The target was a FecR domain-containing protein from an uncultured Desulfobacter sp.

Target sequence: MDKKIYLALMAMLTVLPGFTQCGARETDAPVGIVKTLSGQVWIQRGEQRMPAALEMPLMTGDALETGGDAGVGIIFKDNSPLSLGPDSKFIIREFIFEPTKEKFTLIGSVVRGTLTYLSGLINKLKPESVEFRTPSAAISVRGTHLAIEVKEDS

Starting minibinder sequence: QKKKENLVAVLEIDENGKEHLFLFDDKGKKYEEVDPAKAKNPEILKILKKLLRLFKGHKNFFDQ

Backbone model:
């Protein structure tokens, strides 16, 4: 019945079973995903700089960077949404969400620009585990909504 | 005269819905928790207005 569909799949993929998503299985699991995009947004991962895309998985160590009329919204695995406004840079320093082992961490660096964060399960279960670092201060999340502006020093 | 008044501004909404504004200088010293309902300084009001718009923008950006 669906012979043309099965032939097309065979032509492009090898026969490796379960080879549907492999990037996150090397050393890390994804910590979040890109949910919304506007304008020019880049992700720096190690030495690679790539344009952000919807549904792109995010890893610890990723830096997100937005252009002049740009923005990005991401959702972490603990269901906490975070967005960046224009001219912003944010680095995912640590993310651990292992509720069965009671391990919770979200540490991010706001290098410049604007960030909005709404608390998720990490903050609700262990609020001292969420920290946003800026060039001059470390910010703990004590409430439900957080907005940060970091002006670039010149 | 443009100067380095603060490098970091933080607006937080607590569990009771109360807004808290914190300003930090270039050395990381928090120089005031400002009650937004009583803010009179035009520079602080500008910062507060910008940060409040971020929450609205965030909601619209993630609107389901």
């Amino acid at each position: 019945m669906d012979k043309k569909i099965y032939l097309a799949l065979m032509a492009m993929l090898t026969v490796l079973p379960g080879f549907t998503q492999c990037g996150a299985r090397e050393t890390d699991a994804p910590v979040g995903i890109v949910k919304t995009l506007s304008g020019q947004v880049w992700i720096q991962r190690g030495e690679q700089r790539m344009p952000a895309a919807l549904e792109m998985p995010l890893m610890t160590g990723d830096a997100l960077e937005t252009g002049g009329d740009a923005g990005v919204g991401i959702i972490f695995k603990d269901n906490s949404p975070l967005s960046l406004g224009p001219d912003s840079k944010f680095i995912i320093r640590e993310f651990i969400f292992e509720p069965t082992k009671e391990k919770f961490t979200l540490i991010g660096s706001v290098v410049r620009g604007t960030l909005t964060y709404l608390s998720g399960l990490i903050n609700k279960l262990k609020p001292e585990s969420v920290e946003f670092r800026t060039p001059s201060a470390a910010i703990s999340v004590r409430g439900t909504h957080l907005a940060i502006e970091v002006k670039e020093d010149s | 005269q443009k100067k380095k008044e603060n490098l970091v501004a933080v607006l937080e909404i607590d569990e009771n819905g109360k807004e808290h504004l914190f300003l930090f200088d270039d050395k990381g010293k928090k120089y005031e928790e400002v009650d937004p309902a009583k803010a009179k300084n035009p520079e602080i009001l500008k910062i507060l207005k910008k940060l409040l718009r971020l929450f609205k923008g965030h909601k619209n950006f993630f609107d389901q």

All structures and binding effects described here were computed and would need to be confirmed by experiment.

In the first variant, binder Ile13 was mutated to Glu and His58 to Met, and interaction with the target was predicted to be strongly disfavoured relative to the parent sequence, here the starting design. Glu13 kept its strand's backbone hydrogen bonds to target Thr144 and His145. In the helix, His58 had hydrogen-bonded to target Ser83 and lain against Pro81, Leu82, Thr116 and Leu118, whereas Met58 reached only Thr36. The binder shifted and its Lys50 lost a salt bridge to target Glu149, although neither mutation could be singled out as the cause.

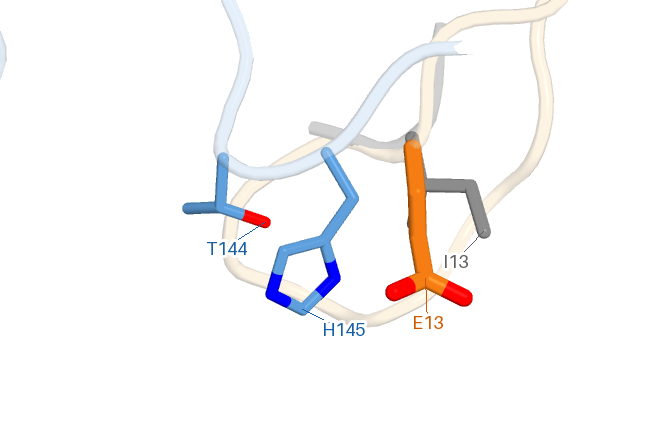
Ile13 to Glu beside target Thr144 and His145, with the old side chain gray, the new one orange and target residues blue. Throughout, dashed lines are the polar contacts of just the one model drawn; the text follows the consensus of the predictions, so the two can differ.

With Ala9 to Ile and Leu54 to Gln in place, the target was predicted to be engaged far less well than by the parent sequence. Ile9 kept its backbone pairing with target Glu149 and added contact with Lys151. Gln54 hydrogen-bonded to target Thr114 but lost the leucine's contact with Ala147, suggesting that a polar amide may have suited this helix position poorly.

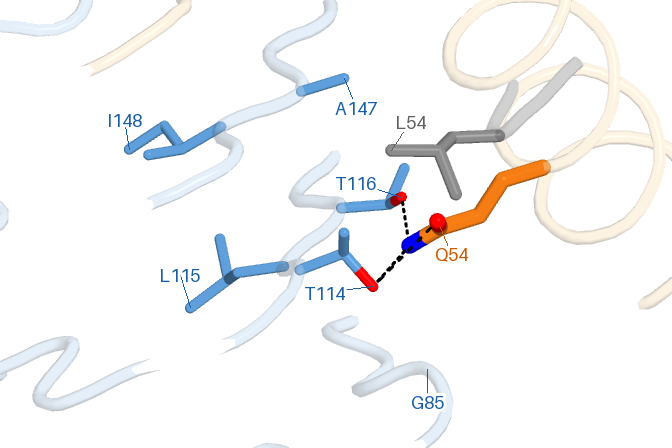
Leu54 to Gln near target Thr114, Thr116 and Ala147.

Carrying Leu54 to Ile and Phe61 to Tyr, the binder plausibly bound more weakly, according to the prediction. Ile54 touched target Thr114 but not Ala147. Tyr61 retained target Thr36 and Gly71 and gained Ser83, but gave up Leu37, Ser38, Val72 and Gly73. The added hydroxyl may have kept the ring from lying flat on this glycine-rich surface.

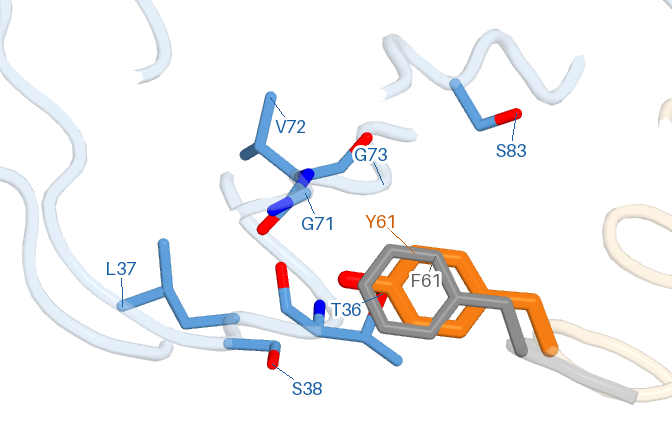
Phe61 to Tyr near target Thr36, Gly71, Val72 and Ser83.

In the variant combining Phe55 to Ser and Phe62 to Tyr, interaction was predicted to be disfavoured. Phe55 had covered target Thr116, His145, Leu146 and Ala147, a patch that the small serine only grazed. Tyr62 hydrogen-bonded to the backbone of target Ile74 and Leu82 but lost packing against both and against Lys35. The new polar bonds apparently did not repay the lost nonpolar contact.

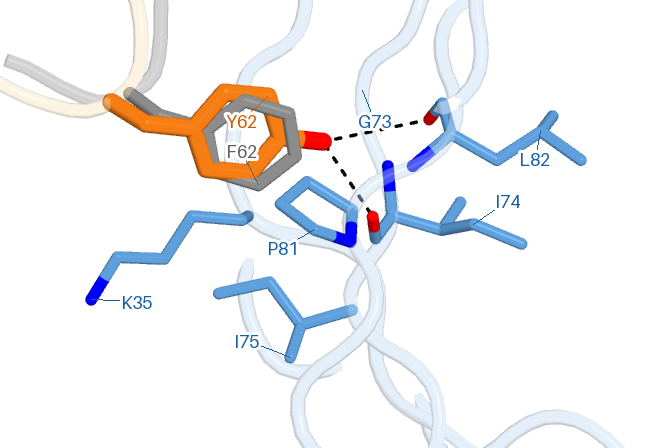
Phe62 to Tyr near target Ile74, Pro81 and Leu82, with the old binder laid onto the new pose.

With Val8 to Leu and Leu11 to Ala in the first strand, modelled engagement fell below that of the parent sequence. Leu8 reached beyond target Thr134 to Ser136 and Ile139, and Ala11 preserved the backbone pairing with Ala147. However, binder Val10 lost target Leu146, and binder Glu12 lost its hydrogen bond to Gly143, so the strand may have been seated less snugly.

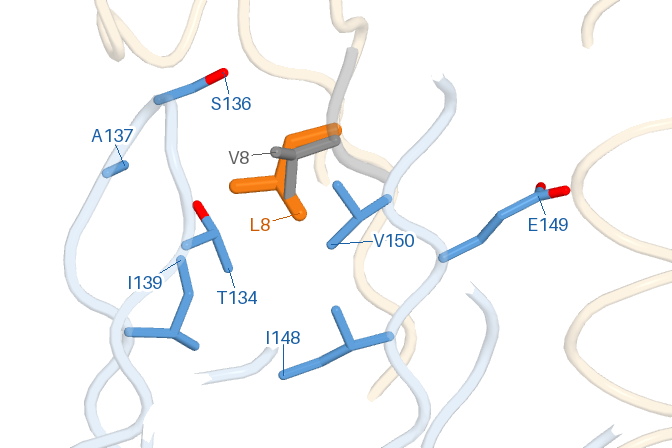
Val8 to Leu near target Thr134, Ser136 and Ile139.

With Phe55 to Ile and His58 to Met, the binder was expected to bind the target better. Ile55 gave up target Thr116 but kept His145, Leu146 and Ala147. Met58 lost the Ser83 hydrogen bond and lay against target Pro81, Thr116, Tyr117 and Leu118, a largely nonpolar surface suited to a flexible, hydrophobic side chain. Binder Phe61 also gained a backbone hydrogen bond to target Thr36. Met58 had accompanied a predicted loss in the first variant, so its effect probably depended on its partner mutation. This variant became the parent sequence.

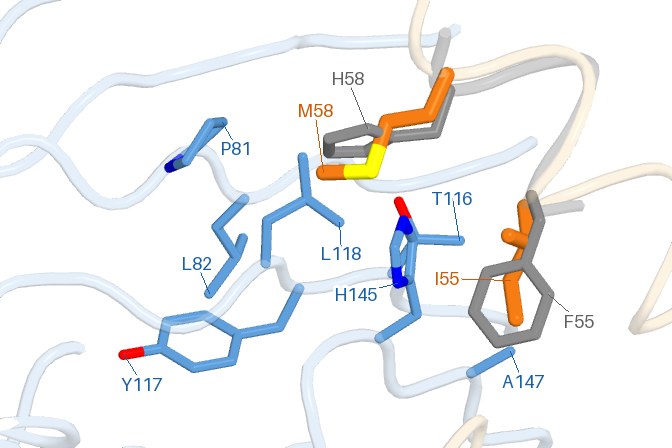
His58 to Met and Phe55 to Ile near target Pro81, Tyr117, Leu118 and Ala147.

Under Phe62 to Met and Gln64 to Asn, interaction was predicted to be disfavoured. Phe62 had spanned target Lys35, Gly73 to Ile75 and Pro81 to Ser83, but Met62 held only Pro81. The terminal Gln64 had merely brushed target Thr36, and Asn64 made no lasting contact, so loss of the broad aromatic ring was the likelier explanation.

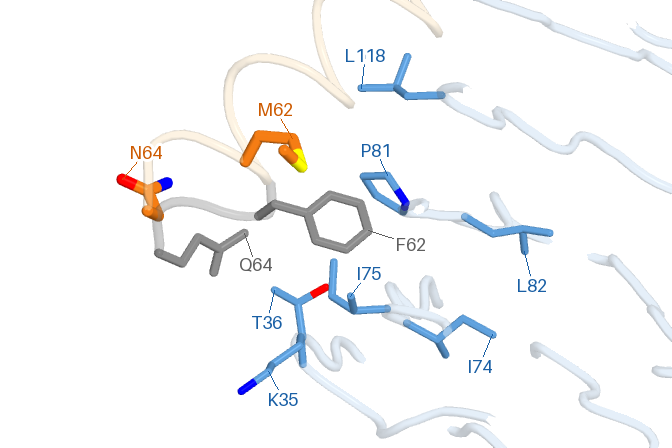
Phe62 to Met and Gln64 to Asn near target Thr36, Ile75 and Pro81.

With Phe22 to Tyr and Phe62 to Tyr in place, computed engagement was poorer than for the parent sequence. Position 22, in the second strand, went from no stable contact to a marginal one with target Arg142. Tyr62 hydrogen-bonded to target Asn79 and rested on Pro81 and Leu118, leaving most of the phenylalanine's site, perhaps because its hydroxyl was poorly accommodated there.

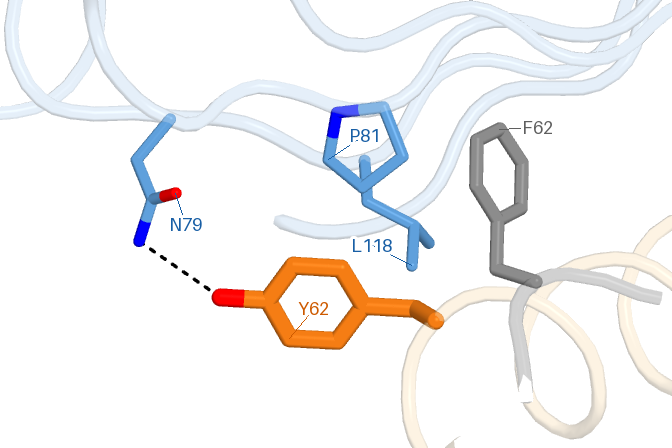
Phe62 to Tyr near target Asn79, Pro81 and Leu118, with the old binder laid onto the new pose.

The binder bearing Lys27 to Gly and Met58 to Ile was predicted to bind more weakly. Loop position 27 only grazed target Ser136 in either form. Ile58 exchanged target Tyr117 for Leu82 and Ser83, while binder Phe61 lost Gly71, Val72 and its hydrogen bond to Thr36. A β-branched residue may have disturbed the seating of the helix end.

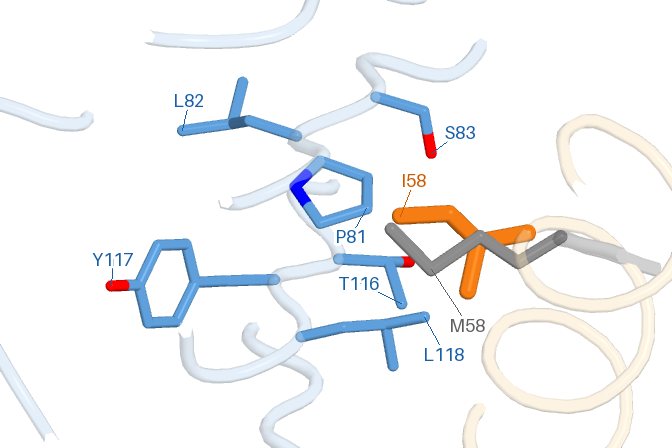
Met58 to Ile near target Leu82, Ser83 and Tyr117.

In the variant with Asn6 to Tyr and Leu54 to Met, interaction was predicted to be favoured. Tyr6, in the loop before the first strand, lay against target Lys151, which the asparagine had scarcely reached. Met54 extended from target Thr114 to Thr116, and binder Ile47 gained contact with Glu149. An aromatic ring against the lysine's aliphatic stem and a longer nonpolar chain across the threonines could each have helped. Both mutations were carried into the new parent sequence.

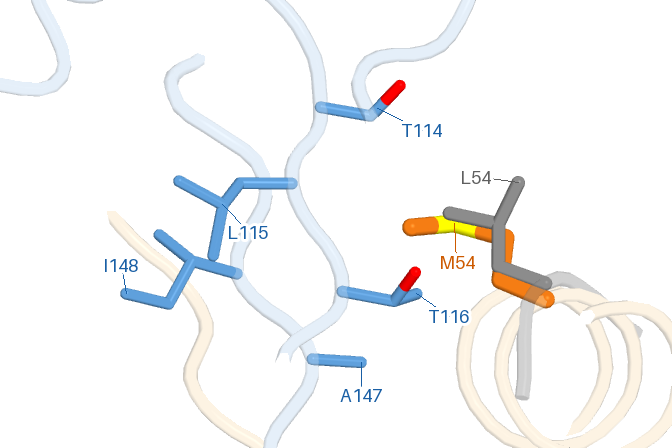
Leu54 to Met near target Thr114 and Thr116.

With Tyr6 to Phe and Ile13 to Ser, the target was predicted to be engaged less well than by the parent sequence. Phe6 still lay against target Lys151. Ser13 added side-chain hydrogen bonds to target Thr144 and His145, but its backbone pairing moved from Thr144 to Gly143, which neighbouring binder Glu12 released. This rearrangement of the strand end may have outweighed the added bonds.

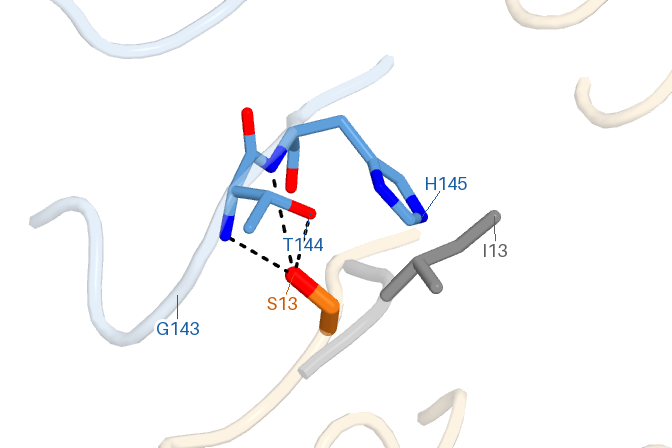
Ile13 to Ser beside target Gly143, Thr144 and His145.

With Phe61 to His and Phe62 to Tyr, the modelled binder plausibly bound more weakly. His61 touched only target Thr36, losing the hydrogen bond to it along with Gly71, Val72 and Ser83. Tyr62 kept only Ile75 and Pro81. Both more polar rings covered less of the target, which probably accounted for the decline.

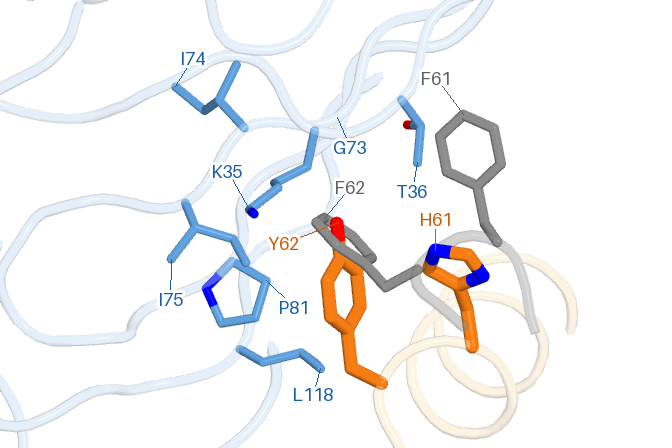
Phe61 to His and Phe62 to Tyr near target Thr36, Ile75 and Pro81, with the old binder laid onto the new pose.

Under Leu7 to Ser and Phe61 to Gln, predicted interaction was strongly disfavoured. Ser7 kept its backbone pairing with target Lys151 and hydrogen-bonded to Ser136, but no longer packed against the lysine. Gln61 made no persistent contact. The binder shifted and the salt bridge from its Lys50 to target Glu149 broke, consistent with the loss of hydrophobic anchors at both ends of the interface.

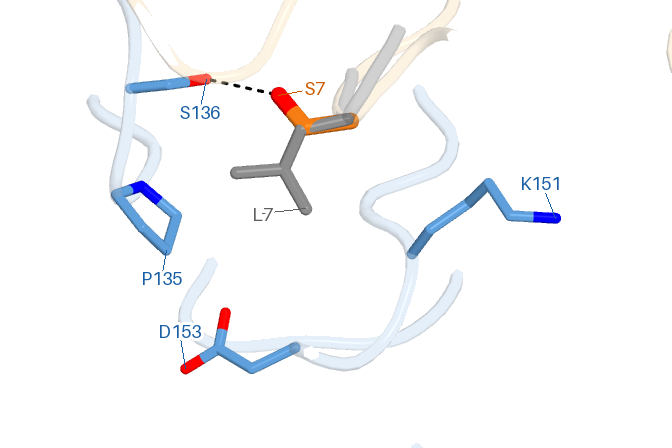
Leu7 to Ser near target Ser136 and Lys151.

With Lys56 to Glu and Phe62 to Tyr in place, computed engagement was far poorer than for the parent sequence. Lys56 had made no steady contact, whereas Glu56 hydrogen-bonded to target His145. Tyr62 retained only Lys35. The binder again moved and lost the Lys50 salt bridge, so the new hydrogen bond may have belonged to a less favourable helix placement.

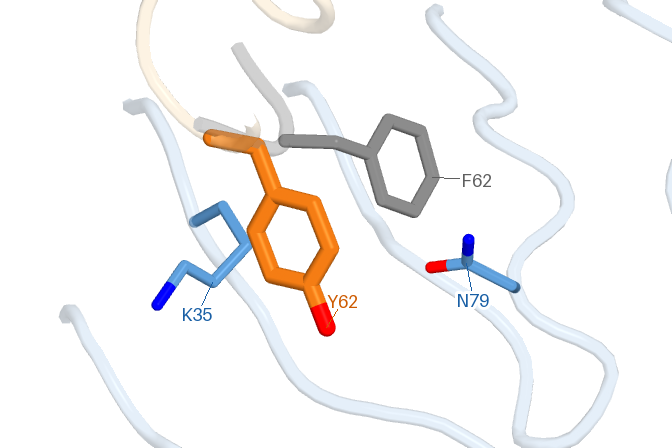
Phe62 to Tyr near target Lys35 and Asn79, with the old binder laid onto the new pose.

Carrying Ile13 to Glu and Phe62 to Tyr, the binder was expected to bind more weakly. Glu13 preserved the isoleucine's contacts with target Thr144 and His145. Tyr62 touched only target Pro81 and Leu118, and binder Phe61 lost its hydrogen bond to Thr36, pointing more to the helix end than to the strand.

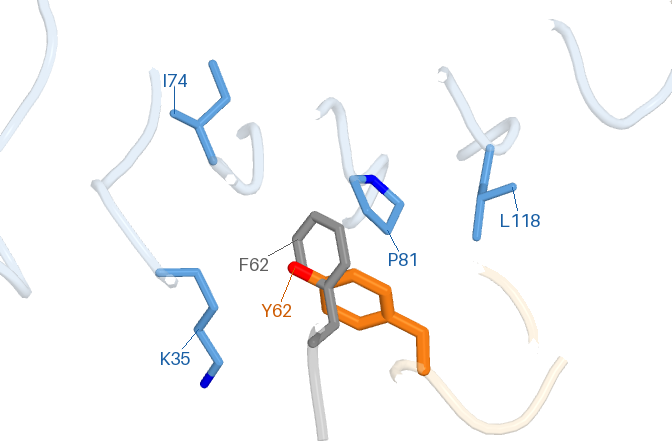
Phe62 to Tyr near target Pro81 and Leu118, with the old binder laid onto the new pose.

In the variant with Ile13 to Glu and Glu33 to Ala, interaction was predicted to be disfavoured. Loop position 33 had no stable target contact in either form. Glu13 kept the backbone hydrogen bonds but no longer packed against target His145, suggesting that a charged side chain was a less dependable partner for that ring than isoleucine.

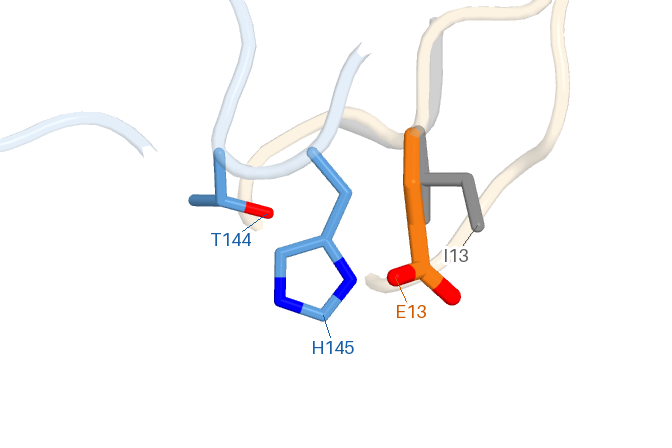
Ile13 to Glu beside target Thr144 and His145.

With Ile13 to Thr and Ile47 to Ala, modelled engagement fell far below that of the parent sequence. Thr13 reproduced the isoleucine's contacts with target Thr144 and His145, while Ala47, in the helix, lost contact with Glu149. These modest changes did not explain the size of the effect.

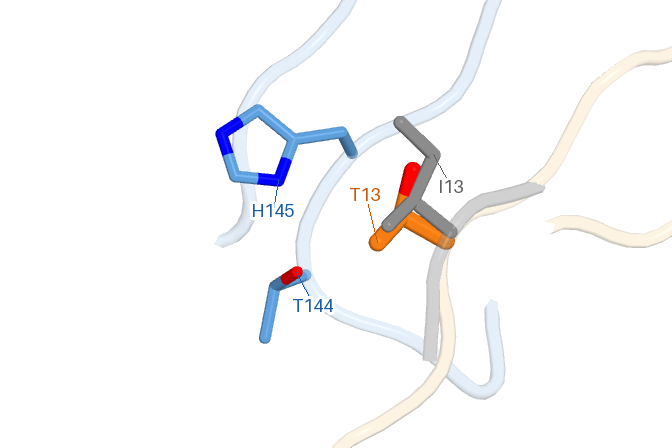
Ile13 to Thr beside target Thr144 and His145.

With Ala9 to Leu and Val10 to Ala, the binder was predicted to bind about as well as the parent sequence, which was retained. Leu9 added side-chain contact to its backbone pairing with target Glu149, whereas Ala10 only grazed Ile139 and Ile148, against which valine had packed. The gain and loss may have offset each other.

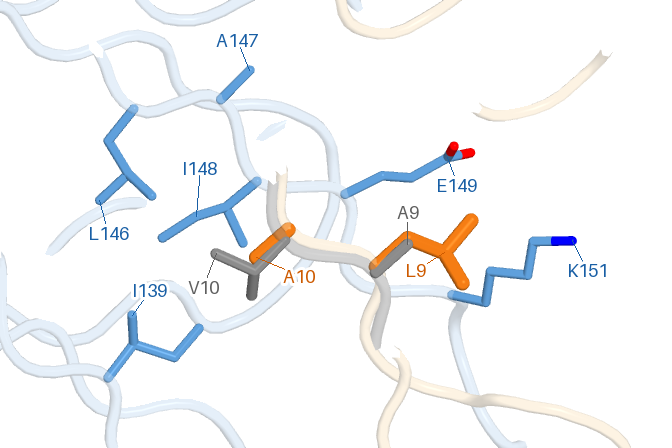
Ala9 to Leu and Val10 to Ala near target Ile139, Ile148 and Glu149.

Under Leu7 to Met and Phe62 to Met, interaction was predicted to be disfavoured. Met7 kept target Lys151 and added Asp153. Met62 again held only Pro81, and binder Phe61 lost its hydrogen bond to Thr36, supporting the inference that a flexible chain could not replace the ring at position 62.

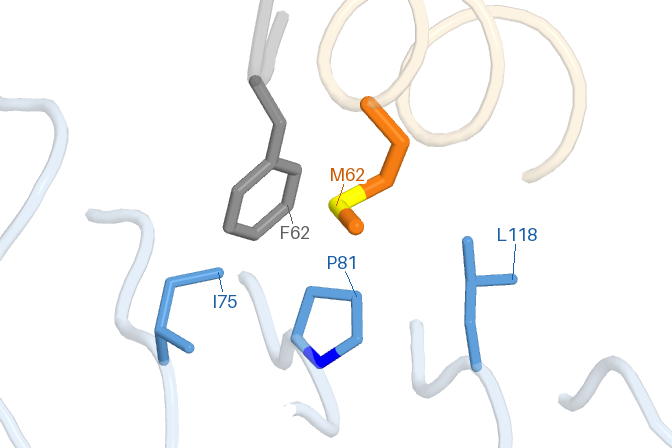
Phe62 to Met near target Ile75 and Pro81, with the old binder laid onto the new pose.

The best design overall combined Asn6 to Tyr, Leu54 to Met, Phe55 to Ile and His58 to Met. It was predicted to bind better than the starting design, and its interface was modelled with confidence.

Final sequence: QKKKEYLVAVLEIDENGKEHLFLFDDKGKKYEEVDPAKAKNPEILKILKKLLRMIKGMKNFFDQ

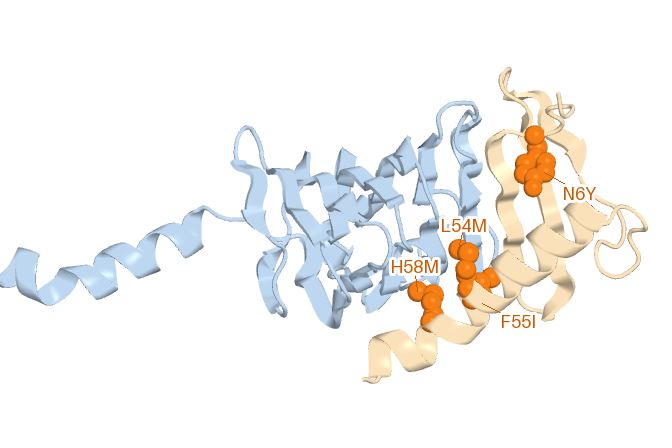
The final complex, with the target pale blue, the binder pale orange and side chains that differ from the start as orange spheres.

Because mutations were always paired, preferences at single positions remained inferences. The predictions favoured a binder strand, residues 7 to 13, paired through its backbone with target Lys151, Glu149, Ala147, His145 and Thr144. Along it, they favoured isoleucine at 13 against His145 and an aromatic residue at 6 against Lys151. In the helix, they favoured nonpolar side chains: Met54 over target Thr114 and Thr116, Ile55 over His145 to Ala147, and Met58 against Pro81 and Thr116 to Leu118, with Ile47 and the Lys50 salt bridge holding Glu149. At the helix end, the preferred residues were Phe61, over target Thr36, Gly71 and Val72, and Phe62, over Gly73 to Ile75 and Pro81 to Ser83. Every variant that replaced Ile13 or either of these phenylalanines was predicted to bind worse, even when tyrosine supplied the ring. The predictions thus argued against trading nonpolar coverage of this target for additional side-chain hydrogen bonds.